Nanobody mutants against a bacterial DUF1844 domain-containing protein

The target is a bacterial DUF1844 domain-containing protein: MSDAKNREELPPPGSPPELPTLDFSTFVLSIIGSAYVHLGDAPSPDGREEQNLILAHQDIDLLSLLQEKTKGNLSGDEERLLEQALYDLRMRYLEVSKRS

The starting nanobody, numbered sequentially like the target, is the first parent sequence: QVQLVESGGGMVQPGGSLRLSCAASGFTFRKYYMSWVRRAPGKGPEWVSTILLSPLLTDYADSVKGRFTISRDNAKNTLYLQMNSLKPEDTALYYCAKTYGVLPNVFDYWGQGTQVTVSS

In silico complex, binder last:
Amino acid sequence: MSDAKNREELPPPGSPPELPTLDFSTFVLSIIGSAYVHLGDAPSPDGREEQNLILAHQDIDLLSLLQEKTKGNLSGDEERLLEQALYDLRMRYLEVSKRS
Amino acid sequence: QVQLVESGGGMVQPGGSLRLSCAASGFTFRKYYMSWVRRAPGKGPEWVSTILLSPLLTDYADSVKGRFTISRDNAKNTLYLQMNSLKPEDTALYYCAKTYGVLPNVFDYWGQGTQVTVSS
């Protein structure tokens, strides 16, 4: 009885639901994702796992630049996200750097 | 094979609470962002919440902020959504979704969904 599900089926792969694709949080999450890939904590979109600490450091620097340039202009939620992300990524960077 | 199996839905009165679970398999759960997406009757899918690799890094749709809490247990490969202060507009089929890599707004797999109905 799978026929009834075809009319109200799941969104196609690669299609976001009606998300605001331009909001600040989504932008920050994308940079965090890049940092995770370069730290070796997450695979790239094609499934490969790699580590590039130079690029991880650059991603973290980009987030730091965003924090500085947006100072005083973020909502509480946006500020918390950016602050917590920088803390987590800096700690991960140090941890990964010590193991190499 | 990626599998996502949602559970914990049901009927509840306005102001009530439910806790949804999503059992994940077929991929390294801890290495992916996870999201909840819902579809109300007659409407398209609506993003609800995302949790990153760190359990402290979470994001929510404005319509659910302060009422819903996303969490994950990487040891059990399980994603959760605690829903408090439920409203009739929260009535929907709720899906657990896996992101495509770490792209926060791109999903490549989701489960069958679990129905949440909020009515008096």
């Amino acid at each position: 009885m799978s026929d009834a599900k075809n009319r109200e089926e799941l969104p196609p792969p690669g299609s976001p639901p009606e998300l605001p694709t331009l909001d600040f949080s989504t932008f920050v999450l994308s940079i965090i994702g890049s940092a995770y890939v370069h730290l070796g904590d997450a695979p790239s979109p094609d499934g490969r796992e790699e580590q590039n600490l130079i690029l991880a450091h650059q991603d973290i620097d980009l987030l730091s630049l965003l924090q500085e340039k947006t100072k005083g202009n973020l909502s509480g939620d946006e500020e918390r996200l950016l602050e917590q992300a920088l803390y987590d990524l800096r700690m991960r960077y140090l941890e990964v750097s010590k193991r190499s | 094979q990626v599998q996502l199996v949602e559970s914990g839905g049901g009927m509840v009165q306005p102001g009530g609470s439910l806790r949804l679970s999503c059992a994940a398999s077929g991929f390294t759960f801890r290495k992916y962002y996870m999201s909840w997406v819902r579809r109300a009757p007659g409407k398209g899918p609506e993003w609800v919440s995302t949790i990153l690799l760190s359990p402290l890094l979470t994001d929510y749709a404005d319509s659910v902020k302060g009422r819903f809490t996303i969490s994950r247990d990487n040891a059990k490969n399980t994603l959760y959504l605690q829903m408090n202060s439920l409203k009739p507009e929260d009535t929907a089929l709720y899906y657990c979704a896996k992101t495509y890599g770490v792209l926060p707004n791109v999903f490549d797999y989701w489960g069958q969904g679990t129905q949440v109905t909020v009515s008096s």

Nothing here is measured in a laboratory; every structure and outcome is a computed prediction.

Problem. The binder takes S54K in CDR2 and G101P in CDR3. Ser54 grazes target Tyr36 and Asp88, and Gly101 grazes target Pro45. Should this mutant bind worse than the parent sequence?

Solution. No, it is predicted to bind better and becomes the parent sequence. Lys54 forms a salt bridge with target Asp88, and Pro101 rests against target Gly33 and Ala42. Charge pairing, a stiffer CDR3 or both may help.

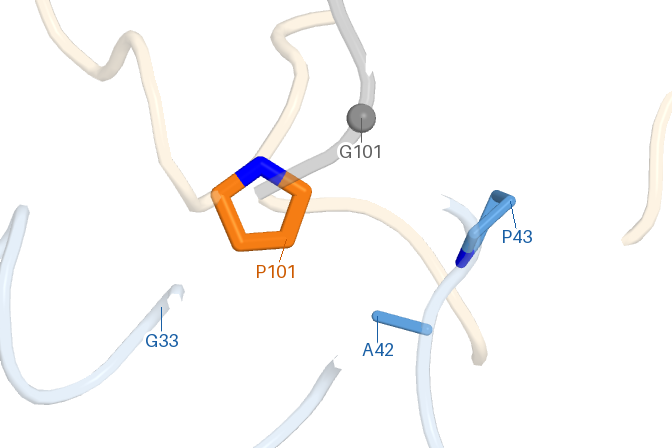
G101P near target Gly33, Ala42 and Pro43, with the old binder overlaid on the new pose, the old residue gray, the new orange and the target blue. Throughout, dashed lines are the polar contacts of just the one model drawn; a bond that most other predictions lack is treated as absent in the text.

Problem. N105L and F107M alter CDR3, where Asn105 touches target Thr26 and Phe107 has no consistent partner. Is there reason to worry about binding?

Solution. Yes, binding is predicted to worsen, so the parent sequence stays. Leu105 meets target Pro20, Leu22 and Thr26, and Met107 meets target Pro17, but binder Thr50 leaves target Leu29. Added hydrophobic contact apparently need not improve the overall fit.

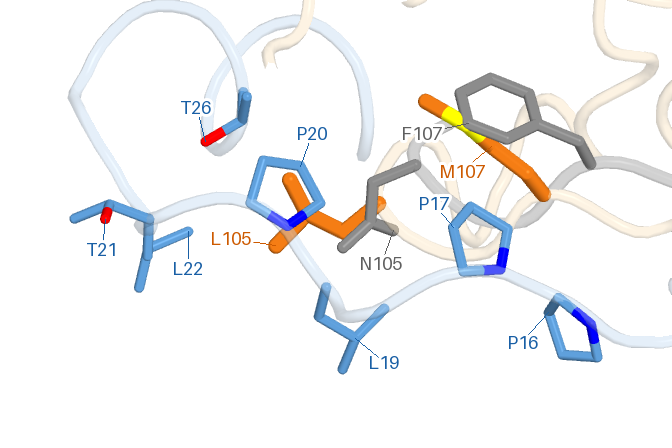
N105L and F107M near target Pro17, Pro20, Leu22 and Thr26.

Problem. In CDR2, Lys54 pairs with target Asp88 and Leu56 brushes target Gln84. Will K54S and L56R let the binder engage more strongly?

Solution. Yes, stronger binding is predicted, and this becomes the parent sequence. Arg56 takes over the salt bridge to target Asp88, while Ser54 hydrogen-bonds to it. This helical aspartate probably suits a cation accompanied by a small hydrogen-bond donor.

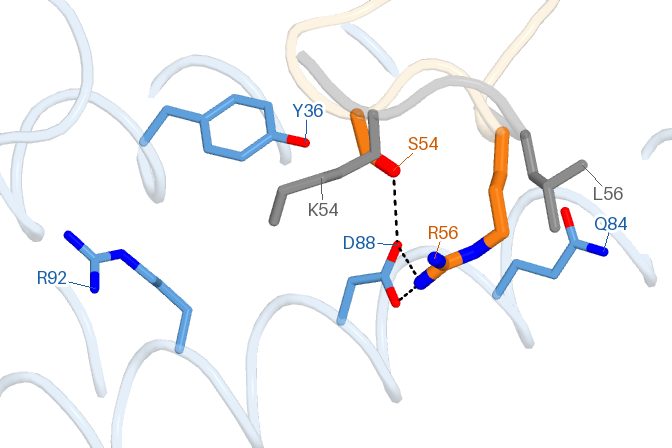
K54S and L56R near target Gln84 and Asp88.

Problem. In CDR3, Tyr100 lies against target Ser44 and Pro45, hydrogen-bonding to the latter's backbone, while Pro101 touches target Gly33 and Ala42. Is binding lower or higher after Y100S and P101F?

Solution. Predicted binding is lower, and neither mutation is kept. Ser100 has no lasting contact, Phe101 only skims the target, and binder Val102 loses its backbone hydrogen bond to target Ser30. CDR3 probably sits less snugly.

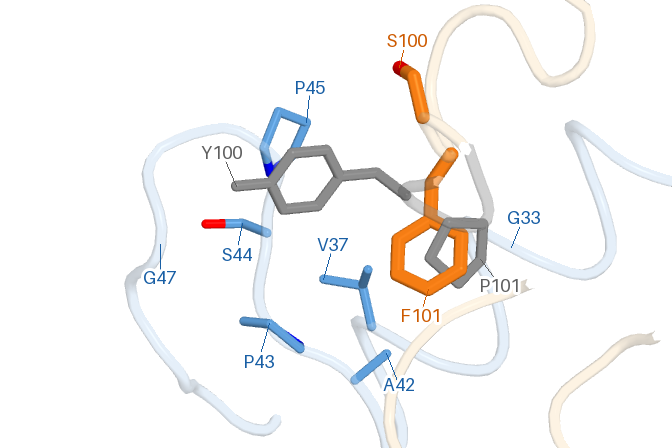
Y100S and P101F near target Gly33, Ala42, Ser44 and Pro45.

Problem. Tyr33 in CDR1 hydrogen-bonds to the backbone of target Leu29 and Gly33 and presses against target Leu29 and Tyr36. Leu53 in CDR2 touches target Tyr36 and Asp41. Should Y33F with L53P bind worse than the parent sequence?

Solution. Yes, it is predicted to bind far worse and is dropped. No reliable bound arrangement emerges, so contacts cannot explain this. Phenylalanine lacks the hydrogen-bonding hydroxyl, and proline may distort CDR2.

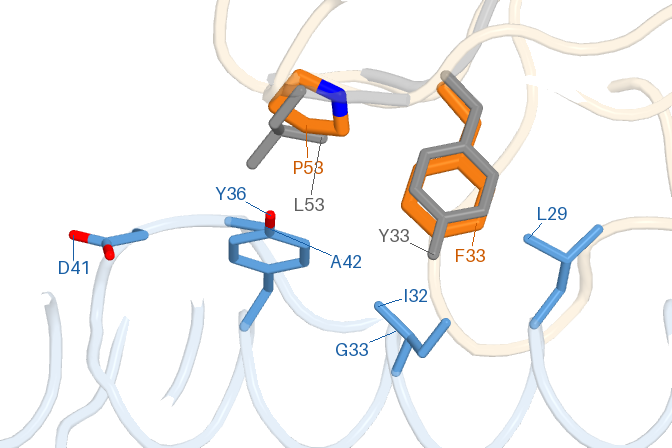
Y33F and L53P near target Leu29, Gly33, Tyr36 and Asp41.

Problem. Y33W replaces the binder tyrosine facing target Leu29, Gly33 and Tyr36, and V106Y replaces a CDR3 valine with no regular partner. Might these mutations damage binding?

Solution. Yes, predicted binding falls sharply, and the parent sequence stands. The mutant cannot be placed with confidence. Tryptophan may be too bulky to fit against the target helix, although its effect is not isolated.

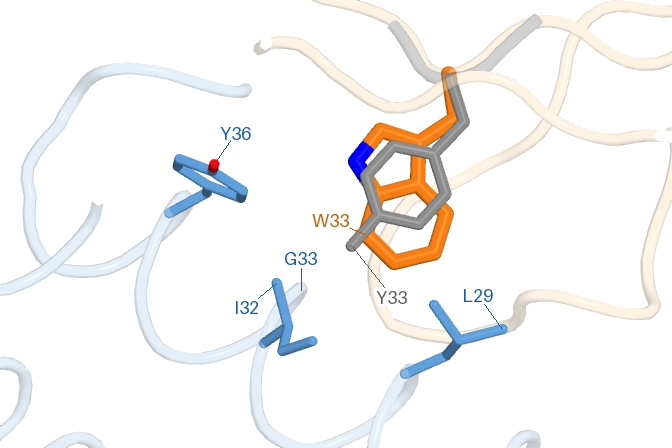
Y33W near target Leu29, Ile32, Gly33 and Tyr36.

Problem. Y33F removes the binder hydroxyl that bonds to the target backbone, and L53V shortens the side chain touching target Tyr36 and Asp41. Will this mutant engage more strongly?

Solution. No, it is predicted to engage far less strongly and is set aside. Phe33 only grazes the helix, Val53 retains just target Tyr36, and binder Asp62 nears the like-charged target Asp77. Lost hydrogen bonds and looser packing are plausible causes.

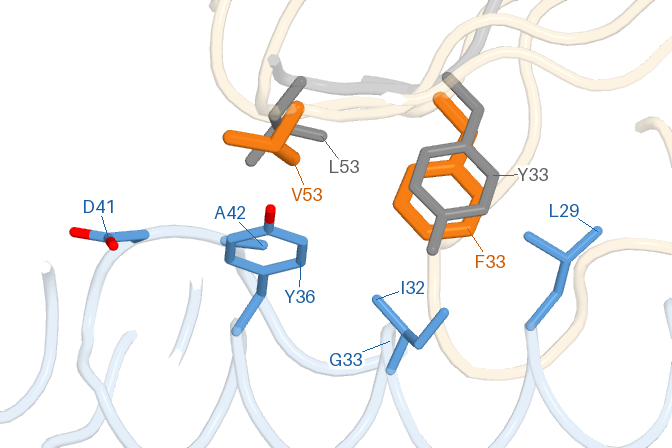
Y33F and L53V near target Leu29, Gly33, Tyr36 and Asp41.

Problem. Lys31 in CDR1 touches target Pro43 and forms a salt bridge with target Glu49. Pro104 in CDR3 sits against target Leu29 and Ser30. Do K31Y and P104Y lower or raise binding?

Solution. They greatly lower predicted binding and are not kept. Tyr31 lines the target loop but trades the salt bridge for a hydrogen bond, while Tyr104 lies against target Leu22 and Thr26 instead. Binder Tyr32, Pro101 and Val102 lose contacts, suggesting that the new rings unsettle their neighbours.

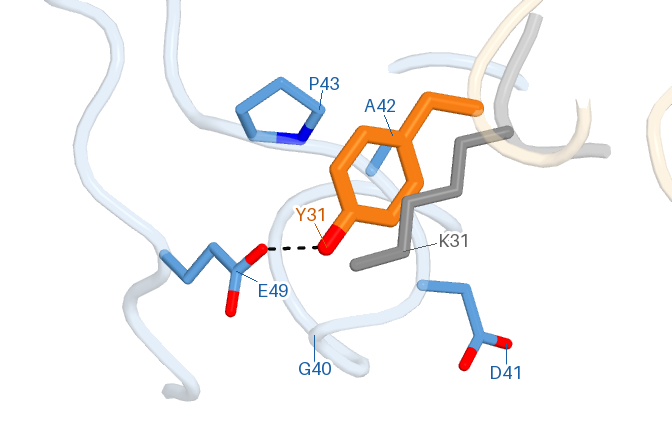
K31Y near target Asp41, Ala42, Pro43 and Glu49.

Problem. Binder Ser54 hydrogen-bonds to target Asp88, and binder Pro101 meets target Gly33 and Ala42. Should S54R with P101G bind worse than the parent sequence?

Solution. Yes, far worse binding is expected, so the parent sequence remains. Arg54 pairs with target Asp41 and Asp88 but approaches the positive target Arg92, and binder Arg56 loses its salt bridge. Gly101 holds no contact. Competing charges and a more flexible CDR3 could each contribute.

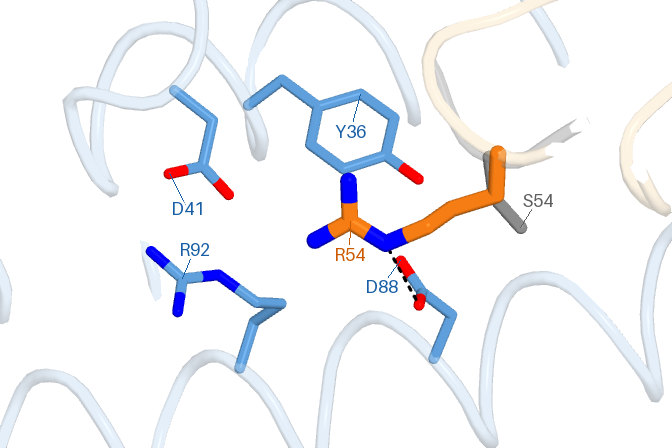
S54R near target Asp41, Asp88 and Arg92.

Problem. Y33I replaces the binder tyrosine bonded to target Leu29 and Gly33, and P104H replaces the proline against target Leu29 and Ser30. Is binding at risk?

Solution. Yes, it is predicted to worsen greatly, and the mutant is discarded. Ile33 touches only target Tyr36, His104 scarcely reaches target Ser30, and binder Val102 leaves target Gly33 and Ser34. The binder probably loses much of its hold on this helix.

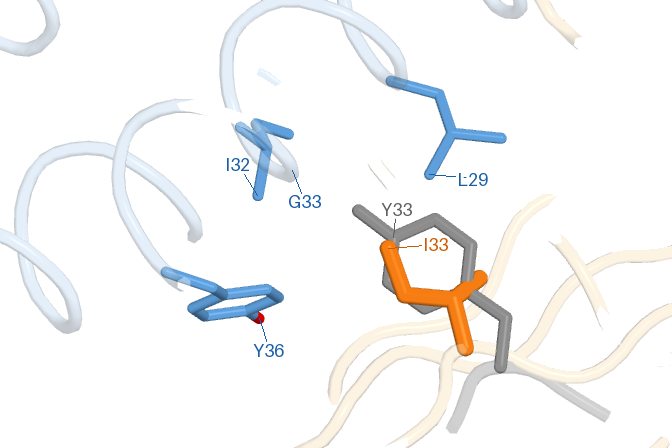
Y33I near target Leu29, Gly33 and Tyr36.

Problem. Binder Tyr100 contacts target Ser44 and Pro45, with a hydrogen bond to the latter's backbone, while binder Val106 lacks a stable partner. Will Y100N and V106Y strengthen engagement?

Solution. No, predicted binding is about the same, and the parent sequence is retained. Asn100 still touches target Pro45, and Tyr106 finds no lasting partner. The ring and hydrogen bond at binder position 100 seem dispensable in this combination.

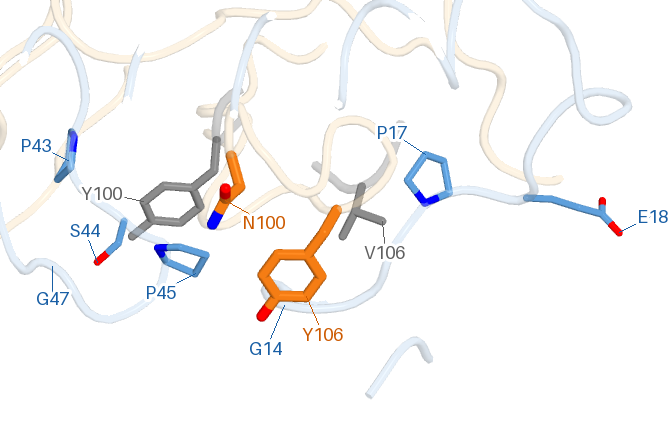
Y100N and V106Y with target Pro17, Ser44 and Pro45.

Problem. Leu57 in CDR2 rests on target Gln84 and Ala85, and Leu103 in CDR3 on target Pro45. Is binding lower or higher after L57K and L103I?

Solution. Predicted binding is much lower, and both mutations are dropped. There is no dependable pose to explain why. Lysine may bring charge to a helical patch that prefers a nonpolar partner, or isoleucine's branching may disturb CDR3.

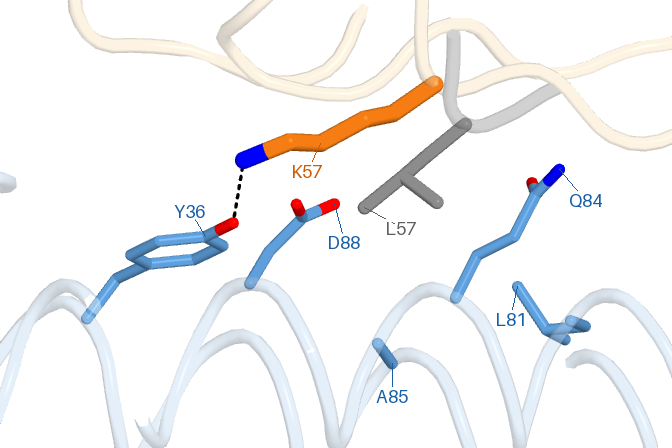
L57K near target Leu81, Gln84 and Ala85.

Problem. In CDR3, Val102 touches target Gly33, Ser34 and Pro45 and makes a backbone hydrogen bond to target Ser30. Asn105 touches target Pro20 and Thr26. Should V102Q with N105S bind worse than the parent sequence?

Solution. No, it is predicted to bind better and becomes the parent sequence. The binder shifts, with Gln102 against target Ser34, Val37 and Pro45, and Ser105 brushing target Arg7 and Thr26. Glutamine's reach may suit the space between helix and loop, but the contacts do not clearly explain the gain.

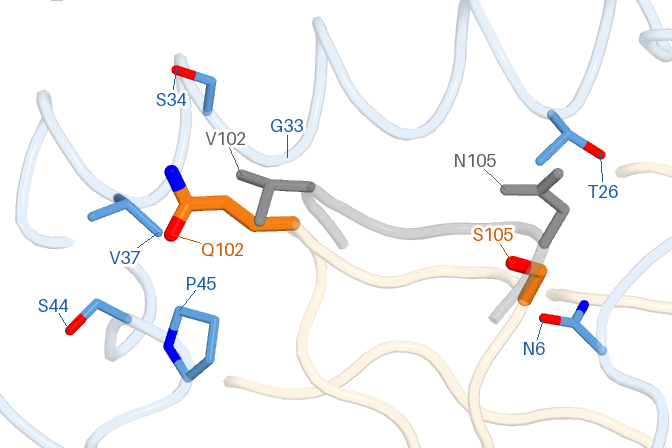
V102Q and N105S near target Thr26, Ser34, Val37 and Pro45.

Problem. Tyr32 in CDR1 touches target Pro43, and binder Tyr100 now spans target Pro43, Ser44 and Pro45. Are Y32V and Y100M cause for concern?

Solution. Yes, binding is predicted to weaken, so neither is carried forward. In a shifted pose, Val32 loses regular contact and Met100 keeps only target Pro45. Aromatic rings often pack well against proline, and removing both may leave target Pro43 poorly covered.

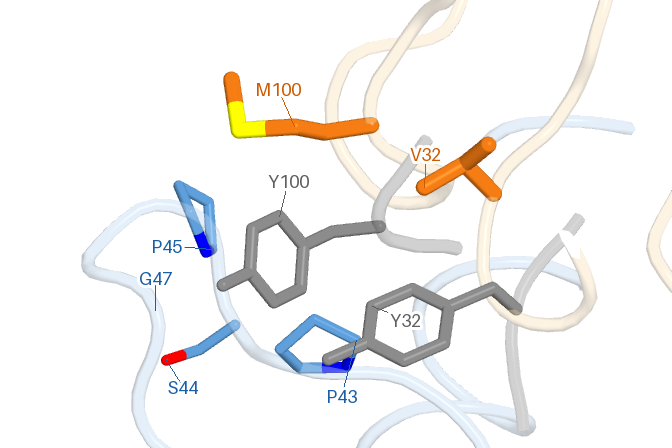
Y32V and Y100M near target Pro43, Ser44 and Pro45.

Problem. Y100I replaces the binder ring lying along target Pro43 to Pro45, and P101A replaces the proline against target Gly33 and Ala42. Will the binder engage more strongly?

Solution. No, weaker engagement is predicted, and the parent sequence stays. The pose moves, Ile100 reaches only target Pro45, and Ala101 makes just glancing contacts. Since an earlier mutant tolerates asparagine at position 100, the lost proline may matter more.

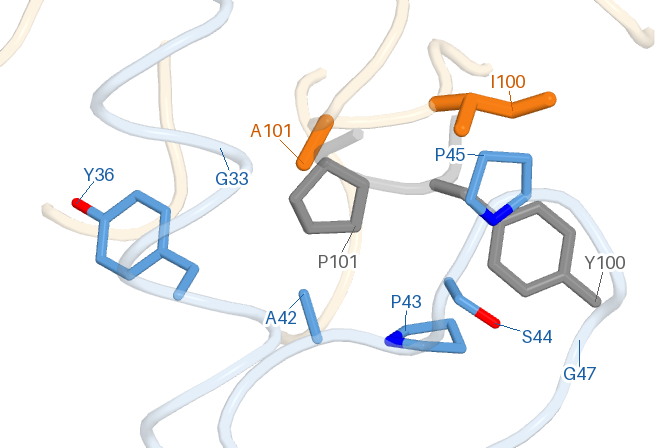
Y100I and P101A near target Gly33, Ala42, Pro43 and Pro45.

Problem. Binder Tyr33 bonds to the backbone of target Leu29 and Gly33, and binder Pro101 lies against target Gly33 and Ala42. Does binding fall or rise with Y33F and P101G?

Solution. Predicted binding falls steeply, and the mutant is not kept. The binder moves, Phe33 touches target Gly33 and Tyr36 without hydrogen bonds, and Gly101 merely skims target Pro45. Binder Tyr100, Gln102 and Leu103 also shed contacts, consistent with a lost anchor and a slacker loop.

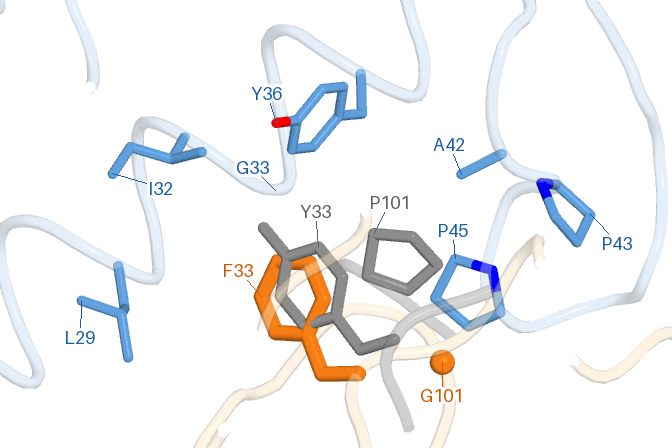
Y33F and P101G near target Leu29, Gly33, Tyr36 and Ala42.

Problem. In CDR2, Thr50 touches target Leu29, and Leu53 touches target Tyr36 and Asp41. Should T50L with L53F bind worse than the parent sequence?

Solution. Yes, it is predicted to bind far worse, leaving the parent sequence unchanged. Leu50 still meets target Leu29, and Phe53 meets target Tyr36 and Ala42. However, the pose shifts, and binder Tyr33 loses its packing and its hydrogen bond to target Leu29. The larger side chains may crowd it out.

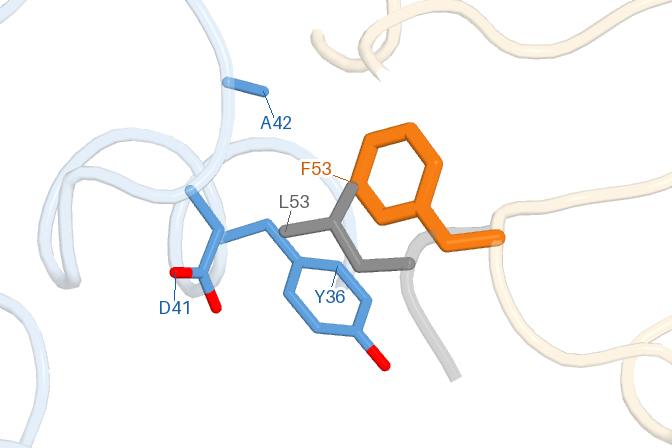
L53F near target Tyr36, Asp41 and Ala42.

The best design in the series carries L56R, G101P, V102Q and N105S. It is predicted to bind far better than the start, with moderate confidence in the modelled interface: QVQLVESGGGMVQPGGSLRLSCAASGFTFRKYYMSWVRRAPGKGPEWVSTILLSPRLTDYADSVKGRFTISRDNAKNTLYLQMNSLKPEDTALYYCAKTYPQLPSVFDYWGQGTQVTVSS

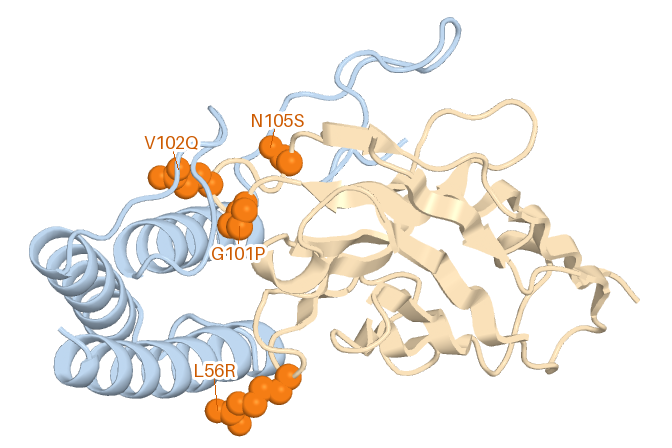
The final complex, with the target pale blue, the binder pale orange and side chains that differ from the start as orange spheres.

The predictions favor a binder that closely covers the target helix from Leu29 to Val37. Binder Tyr33 supplies a ring and a hydroxyl for the helix backbone, supported by Thr50, Leu52 and Leu53, with compact, rigid prolines at 101 and 104. Binder Gln102 reaches from helix to loop and is favored together with a small Ser105. Along that target loop, binder Tyr32, Tyr100 and Leu103 cover the prolines, though position 100 shows some tolerance, and the positive binder Lys31 pairs with target Glu49. On the other contacted helix, target Asp88 suits binder Ser54 with Arg56, nonpolar binder Leu57 covers target Gln84 and Ala85, and framework Lys65 pairs with target Asp77.

Because the mutations come in pairs, individual effects remain inferences. With that limit, the predictions disfavor replacing binder Tyr33, Pro101 or Pro104, enlarging positions 50 and 53 together, placing arginine at 54 beside Arg56, putting a positive charge at 57, or adding hydrophobic contacts at the edge at the expense of the central fit.